The target is a bacterial protein containing a cupin domain, a compact barrel of β-strands. The site lies mostly on loops and mixes greasy side chains and prolines with polar and acidic residues. The binder is a 116-residue nanobody, numbered straight along its chain rather than by an antibody scheme.

Target sequence: MADETIFDIAELAATLPATSETMLRDLRLVDREAASCRIFRTYRPVPLHFHVSCDEYLYVLQGRAMFQIGDAEPREVGPGMLIYFPKRTVHGMPALLEEPFVVLAIDTPRRPIDDVTFVDPADGDAKTFIATNALERIYG

Starting nanobody: EVQLVESGGGLVQAGGSLRLSCAASGSLSRIFFMGWYRQAPGKQRVVVASIKNDGTAYYSNSVKGRFTISRDNAKNTVYLQMNSLKPEDTAVYYCWLWDLSRGSYWGQGTQVTVSS

In silico complex, binder last:
Amino acid sequence: MADETIFDIAELAATLPATSETMLRDLRLVDREAASCRIFRTYRPVPLHFHVSCDEYLYVLQGRAMFQIGDAEPREVGPGMLIYFPKRTVHGMPALLEEPFVVLAIDTPRRPIDDVTFVDPADGDAKTFIATNALERIYG
Amino acid sequence: EVQLVESGGGLVQAGGSLRLSCAASGSLSRIFFMGWYRQAPGKQRVVVASIKNDGTAYYSNSVKGRFTISRDNAKNTVYLQMNSLKPEDTAVYYCWLWDLSRGSYWGQGTQVTVSS
């Protein structure tokens, strides 16, 4: 499949299902050594966790959620806000305030599929955290 | 060890009221949110209401105007006043909290059954 270079974010985000067994589902729009670019939807609160491989840039496209970085008090985030944190930064989403909560995410360098570590290992693992949906082409 | 203990569930006629309470105890640093989720048979667990430590409350659309959440920070206790109950409110109700250092904790659930 040839790489796309221009994406209709709104159309692609709408392909993410209404429910999920995992906390998140994403579409990987670009997945190269230098960065992964993803759209994700959050389906339930996300416990405190971190990623060891990548910095994360999160641009909120739709919805509202409470978002915690480090041990700071959670803040409300919504469309047009950009969230950044370097690798190994603990973060989480204690509450979804308006659904669907949909985010454009860029990881630098790319994030391996299994790169998640929960502060409390009983809260989950890579299998319960995120599933990647196939990138569906509108015409194919 | 952290424990969340729910009380106040039960069987009630449609149009009636119940008051749920949940007390948190144990090794917690800073409880930011407390709240209630519910799970009807065959459905996913969904938020009913949550309340921040400053008293700001959030409600699902299905319960707005009928349910009131409140909390007593000194007692680490959250309450849910449920009025004008409907059969579709029948579910197991779970107490929930978010601690700034440890994240989520859940209660074991209390059954609420609303009969016609």
């Amino acid at each position: 499949m040839a790489d796309e270079t221009i994406f209709d974010i709104a159309e692609l985000a709408a392909t993410l299902p209404a429910t999920s067994e995992t906390m998140l589902r994403d579409l990987r729009l670009v997945d190269r050594e230098a960065a992964s670019c993803r759209i994700f939807r959050t389906y339930r609160p996300v416990p405190l966790h971190f990623h060891v491989s990548c910095d994360e840039y999160l641009y909120v496209l739709q919805g509202r959620a409470m978002f915690q970085i480090g041990d700071a008090e959670p803040r409300e985030v919504g469309p047009g806000m950009l969230i950044y944190f370097p690798k190994r930064t603990v973060h989480g989403m204690p509450a979804l305030l308006e659904e669907p909560f949909v985010v454009l995410a860029i990881d630098t360098p790319r994030r391996p599929i299994d790169d998640v570590t929960f502060v409390d290992p009983a809260d989950g693992d890579a299998k319960t955290f995120i599933a990647t949906n196939a990138l569906e082409r509108i015409y194919g | 060890e952290v424990q969340l203990v729910e009380s106040g569930g039960g069987l009630v006629q449609a149009g009636g009221s119940l008051r749920l309470s949940c007390a948190a105890s144990g090794s917690l640093s800073r409880i930011f949110f407390m709240g209630w989720y519910r799970q009807a048979p065959g459905k996913q667990r969904v938020v009913v209401a949550s309340i921040k430590n400053d008293g700001t409350a959030y409600y699902s659309n299905s319960v707005k105007g009928r349910f009131t959440i409140s909390r007593d920070n000194a007692k680490n206790t959250v309450y849910l006043q449920m009025n004008s109950l409907k059969p579709e409110d029948t579910a197991v109700y779970y107490c929930w909290l978010w601690d700034l250092s440890r994240g989520s904790y859940w209660g074991q659930g209390t059954q609420v059954t609303v009969s016609s």

Every structure and outcome here comes from computation, and none has been confirmed by experiment.

At the start, the binder's CDR1 lays F32 against target E73 and P74, and F33 against M66, P94 and A95. In CDR2, Y58 rests on target L97. CDR3 places W96 on target P94, W98 across a broad neighboring patch, and L100 on E73 and P74. Each design edits the best sequence so far, called the parent sequence.

## Design 1: All three CDRs

Given F32Y, N53D and W98Y, the model would expect much weaker binding. In the parent sequence, binder W98 hydrogen-bonds to target Q68 and covers V46, P47, L48, G92, M93 and P94. The edits shrink that ring, add a hydroxyl at 32 and put an acid at 53, both near the target's acidic E73. No reliable pose emerges, so the cause stays open.

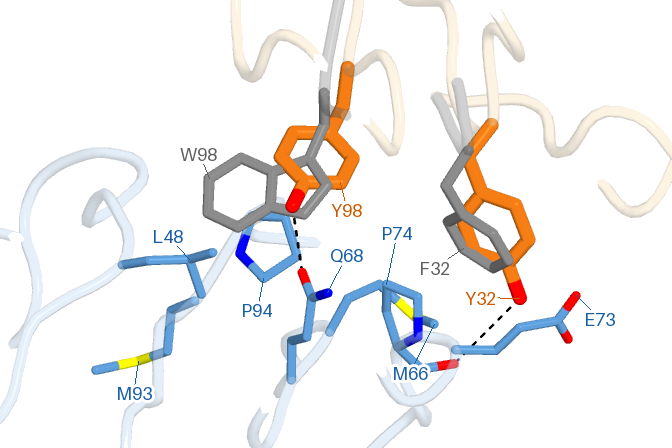
W98Y and F32Y near target Q68, E73 and P94, with old side chains gray, new ones orange and target residues blue. Here and below, any dashes link polar atoms that lie close in one sampled model; the discussion ignores those that don't recur across predictions.

## Design 2: Positions 32, 98 and 103

With F32Y, W98L and G103E, the binder likely ranks far below the parent sequence. Leucine at 98 cannot hydrogen-bond to target Q68 as tryptophan does, and glutamate adds charge where G103 only grazed target L48. Either could hurt, as could F32Y, but the model cannot place this binder with confidence.

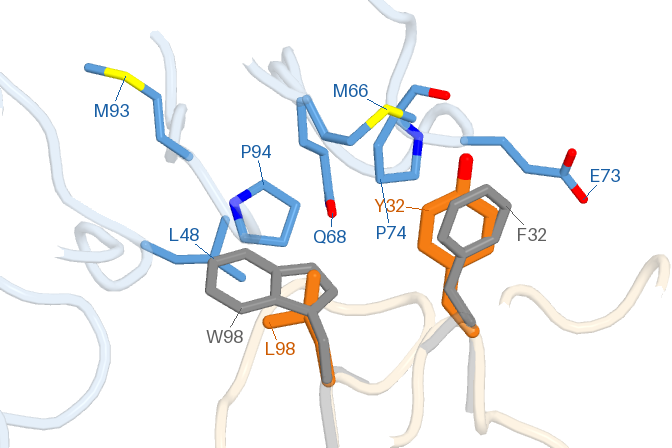
W98L and F32Y, laid onto the parent pose, near target L48, Q68 and P74.

## Design 3: Polar groups in CDR1

The F32Y, F33Q, S101A variant is predicted to bind much more weakly than the parent sequence, and its pose is uncertain. Binder S101 only brushes target L48 and V119, so CDR1 is the likelier cause. In particular, a polar glutamine seems a poor partner for target M66, P94 and A95, where F33 sat.

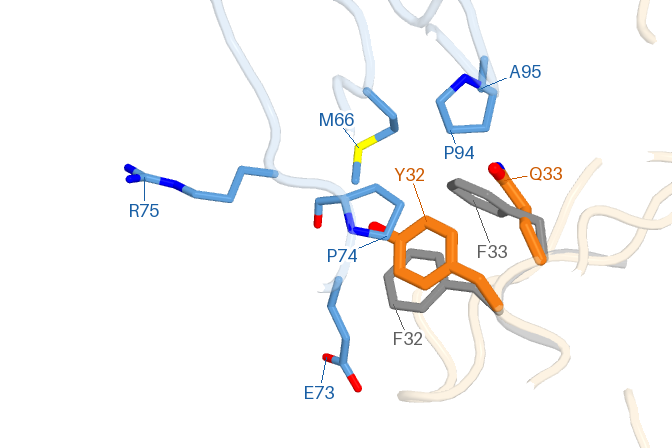
F32Y and F33Q, laid onto the parent pose, beside target M66, P74 and P94.

## Design 4: Positions 32, 33 and 102

Given F32V, F33Y and R102S, predicted binding falls sharply. Valine has less reach toward target E73 and P74 than F32, while tyrosine brings a hydroxyl to the nonpolar patch under F33. Binder R102 had little contact to lose. With no dependable structure, these remain possible reasons only.

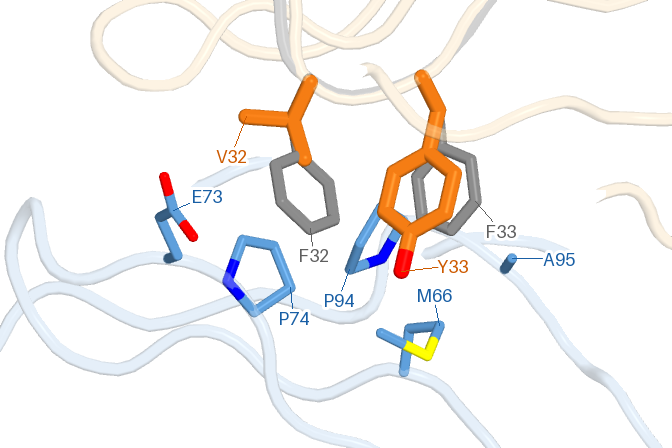
F33Y and F32V, laid onto the parent pose, near target M66, P74 and A95.

## Design 5: Hydrophobic residues in CDR3

With D99V and S101F, the binder likely falls far behind the parent sequence and has no clear docking position. Both original residues only skim target L48, so lost contacts don't explain the result. The new side chains might disturb the shape of the loop.

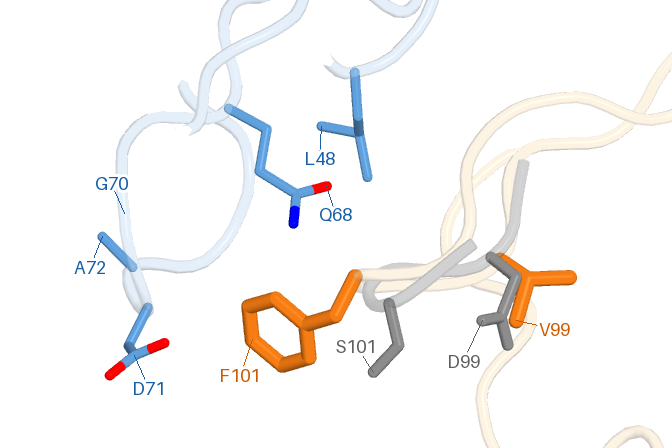
S101F and D99V near target L48, Q68 and D71.

## Design 6: Positions 33, 101 and 103

The F33G, S101L, G103S variant is expected to bind far more weakly, and the model finds no convincing complex. Glycine removes the whole side chain that met target M66, P94 and A95. That is a plausible cost, although the CDR3 edits at the rim near target L48 may contribute.

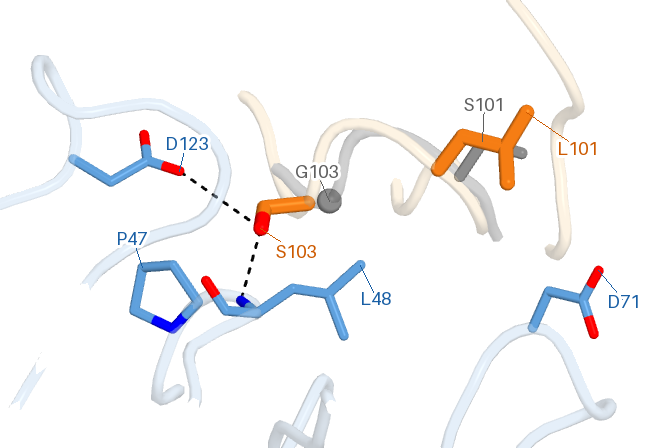
G103S and S101L near target P47, L48 and D123.

## Design 7: Positions 33 and 101

Given F33L and S101T, the model expects improved binding. Binder L33 keeps target M66 and P94 but lets go of A95, while T101 stays as peripheral as serine was. CDR2 gains contacts: K52 and Y58 now lie against target M66, and Y58 hydrogen-bonds to E76.

A smaller side chain that is still hydrophobic may let CDR2 settle closer, though the two edits are not tested apart. Both carry forward into the new parent sequence.

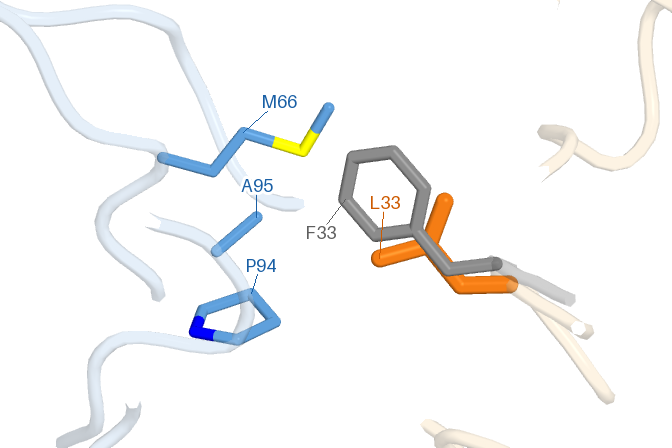
F33L beside target M66, P94 and A95.

## Design 8: Positions 30, 58 and 98

With R30D, Y58F and W98F, the binder likely ranks below the parent sequence. It docks differently, and each edited position loses a polar link. Binder R30 formed a salt bridge with target E73, whereas D30 has no lasting contact.

F58 still touches target L97 and lies against E76, but it lacks the hydroxyl for a hydrogen bond and leaves M66. F98 meets target P74 and P94 without bonding to Q68. Together, the losses suggest that these polar groups help position the binder.

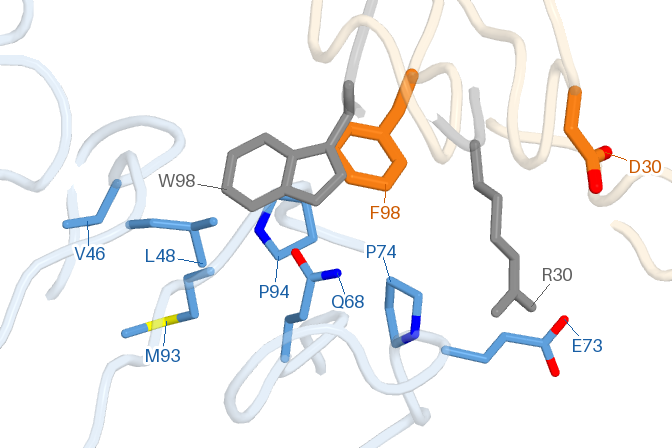
W98F and R30D near target Q68, E73 and P94.

## Design 9: Positions 100 and 103

The L100F, G103A variant is expected to bind far less well than the parent sequence, and no trustworthy pose appears. Binder L100 lay on target E73 and P74, with its backbone hydrogen-bonded to Q68. A rigid ring may fit poorly there, or CDR3 may need the flexibility of glycine at 103.

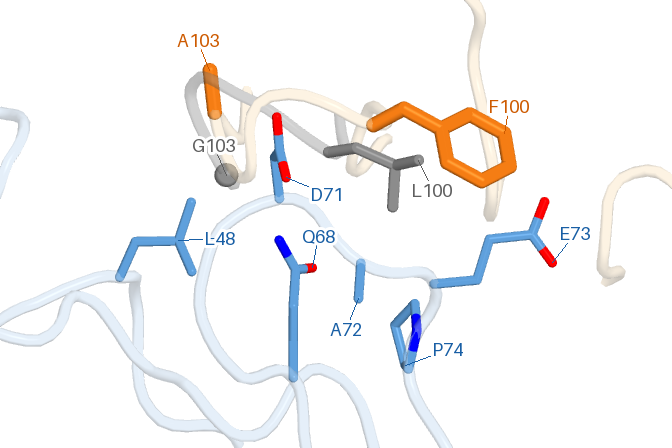
L100F and G103A, laid onto the parent pose, near target L48, Q68 and P74.

## Design 10: Positions 33 and 58

Given L33N and Y58L, the model expects greatly diminished binding and cannot settle on a pose. Asparagine puts a polar amide where binder L33 met target M66 and P94. Leucine at 58 removes the ring that lay on target M66 and L97, along with the hydroxyl that bonded to E76. Both sides of the M66 contact may suffer.

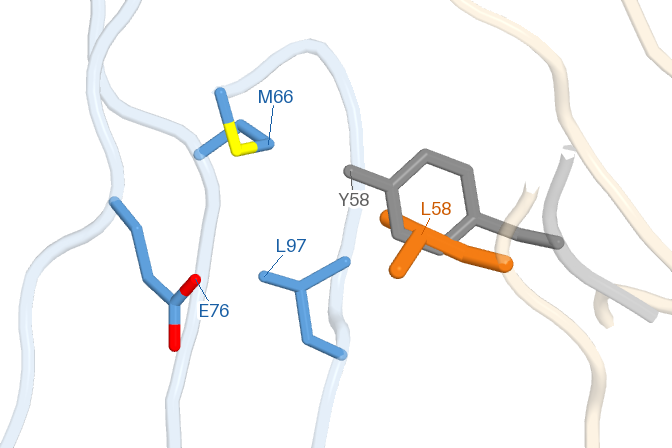
Y58L beside target M66, E76 and L97.

## Design 11: Two charge reversals

With K52E and R102D, the binder likely ranks far below the parent sequence, and its placement is unreliable. Binder K52 rested on target M66, while R102 hardly reached L48. Neither formed a salt bridge, but turning both into acids could cause repulsion at a site containing target E73, E76 and E99.

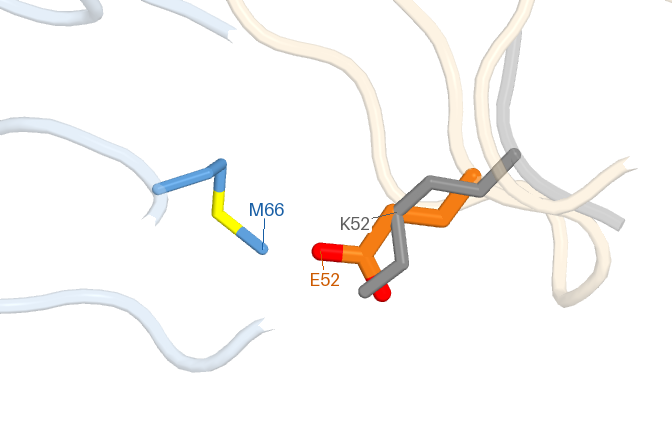
K52E next to target M66.

## Design 12: Positions 96 and 100

The W96M, L100K variant is predicted to bind much more weakly than the parent sequence. Locally, little changes: binder M96 only grazes target P94, as W96 now does, and K100 keeps leucine's contacts with target Q68, E73 and P74.

Farther away, binder L33, K52 and Y58 all leave target M66. Binder F32 picks up M66 and Y37 reaches target P45, apparently without making up the loss. An edit can keep its own contacts while the interface rearranges elsewhere.

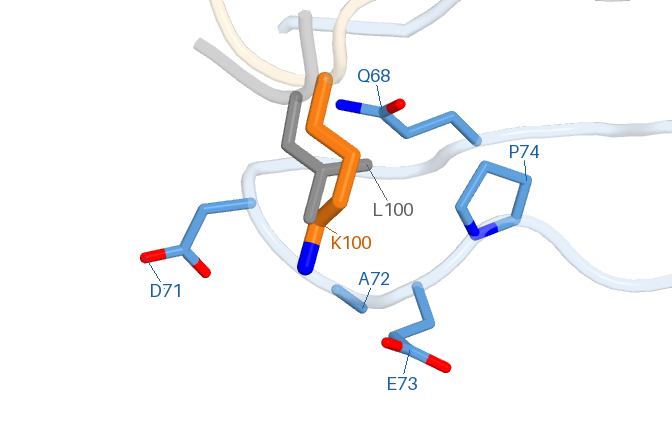
L100K near target Q68, E73 and P74.

## Design 13: Positions 96, 100 and 104

Given W96Y, L100I and S104A, predicted binding improves. Where tryptophan made only a glancing contact, binder Y96 rests on target P45 and hydrogen-bonds to the backbone of P94. I100 keeps leucine's contacts and adds target D71, while A104 gives up a faint touch on D123.

Elsewhere, binder Y37 meets target P45, binder Q44 meets T19, and W98 adds packing against Q68. The new hydrogen bond is an appealing explanation, but the gain belongs to the set. All three edits join the parent sequence.

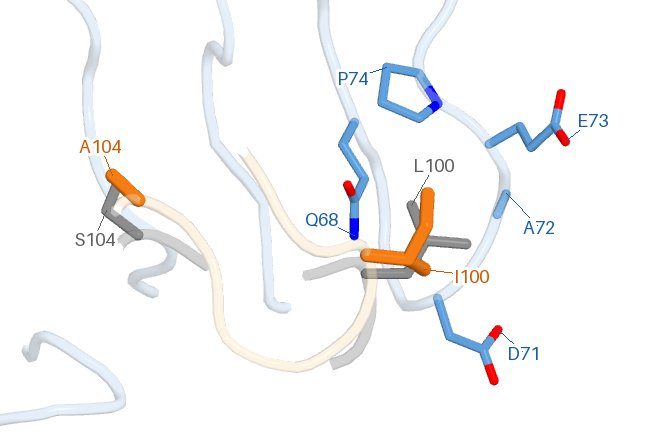
L100I and S104A, with target Q68, D71, E73 and P74.

## Design 14: The CDR1 pair

With F32V and L33Y, the binder likely drops far below the parent sequence, with no credible pose. These are the CDR1 residues of design 4, and the updated CDR3 does not rescue them. Valine may leave target P74 poorly covered, or tyrosine may fit badly against M66 and P94.

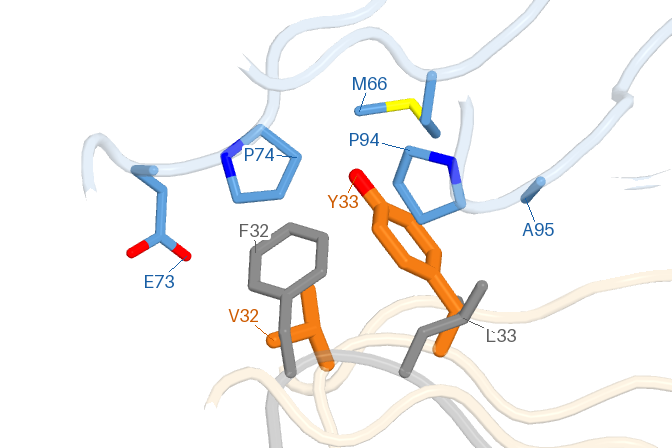
L33Y and F32V near target M66, P74 and P94.

## Design 15: Positions 98 and 101

The W98Y, T101K variant is predicted to bind more strongly than the parent sequence. Binder Y98 keeps the hydrogen bond to target Q68 and the contact with P94, but gives up the rest of tryptophan's broad patch. K101 makes no steady contact, where threonine skimmed target L48.

The pose shifts. Binder L33 moves from target M66 and P94 to A95, and I100 loses its backbone bond to Q68. In return, the framework gains hydrogen bonds to the target's backbone, from binder Y37 to L96 and from binder Q44 to Y43.

The smaller ring may allow this repositioning, though lysine's share is unknown. W98Y also appeared in design 1, so its effect seems to depend on the accompanying residues. Both edits carry forward.

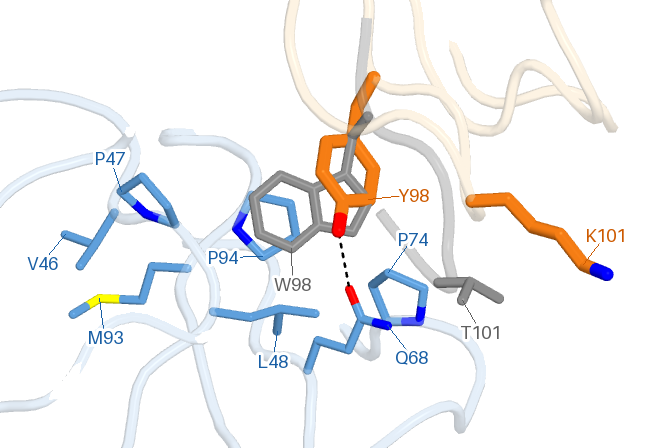
W98Y and T101K, with target L48, Q68 and P94.

## Design 16: Positions 32 and 33

Given F32Y and L33K, the model expects a steep loss of binding and offers no firm pose. Binder F32 now covers target M66 as well as E73 and P74, and L33 touches A95. A hydroxyl and a charge may both be awkward on this largely nonpolar surface. Every design containing F32Y fares badly, but it never appears alone.

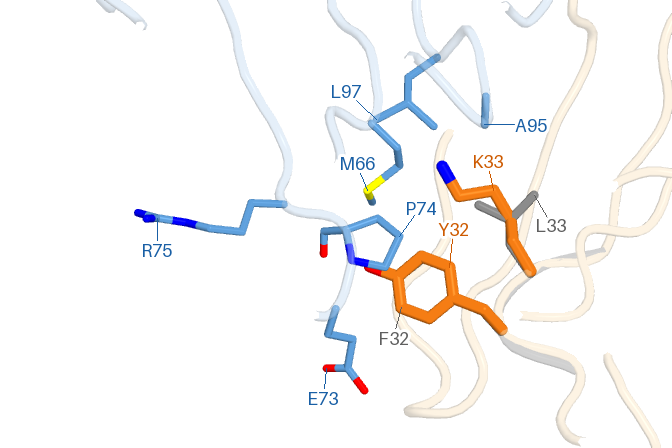
F32Y and L33K, laid onto the parent pose, near target M66, P74 and A95.

## Design 17: Two tyrosines

With Y58W and Y98I, the binder likely ranks far below the parent sequence, and its docking is uncertain. Binder Y58 hydrogen-bonded to target E76 and Y98 to Q68. Isoleucine cannot make such a side-chain bond, and tryptophan holds its donor in a different place on a larger ring, so both links may be lost.

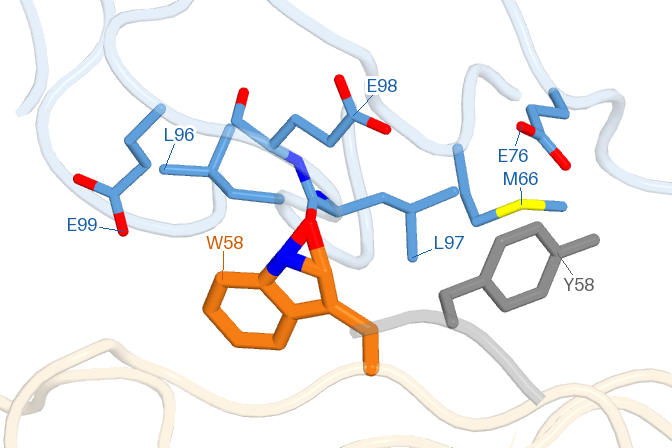
Y58W near target M66, E76 and L97.

## What this target wants

The best sequence is design 15, which differs from the start by F33L, W96Y, W98Y, L100I, S101K and S104A. Its modelled interface is confident, and its predicted binding is far better than the starting nanobody's.

Final sequence: EVQLVESGGGLVQAGGSLRLSCAASGSLSRIFLMGWYRQAPGKQRVVVASIKNDGTAYYSNSVKGRFTISRDNAKNTVYLQMNSLKPEDTAVYYCYLYDIKRGAYWGQGTQVTVSS

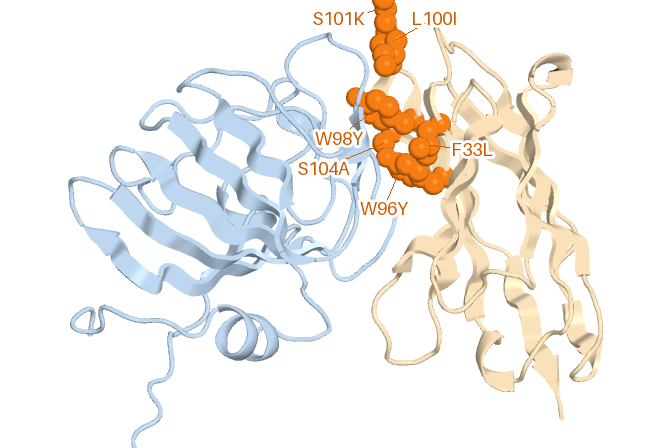
The final complex, with the target pale blue, the binder pale orange and side chains that differ from the start shown as orange spheres.

The predictions favor aromatic side chains that can also donate a hydrogen bond. Tyrosine serves at binder position 58 for target E76, at 96 for the backbone of P94, and at 98 for Q68. At 98, keeping that bond appears to matter more than covering a large area.

Around target M66, P74 and A95, they favor hydrophobic residues: phenylalanine at binder position 32, leucine at 33 and isoleucine at 100. Binder R30 pairs with target E73, and K52 lies on M66.

The framework carries part of the interface too. Binder Y37 and W106 rest on target P45, and Y37 and Q44 bond to the target's backbone. Binder V46 and V47 meet target E99, with V47 also covering L96 and L97.

The predictions disfavor new acids in the CDRs, polar residues or glycine at 33, replacing F32 or Y58, and losing the donor at 98. Because every design combines edits, these are patterns across variants, and the effect of any single edit remains uncertain.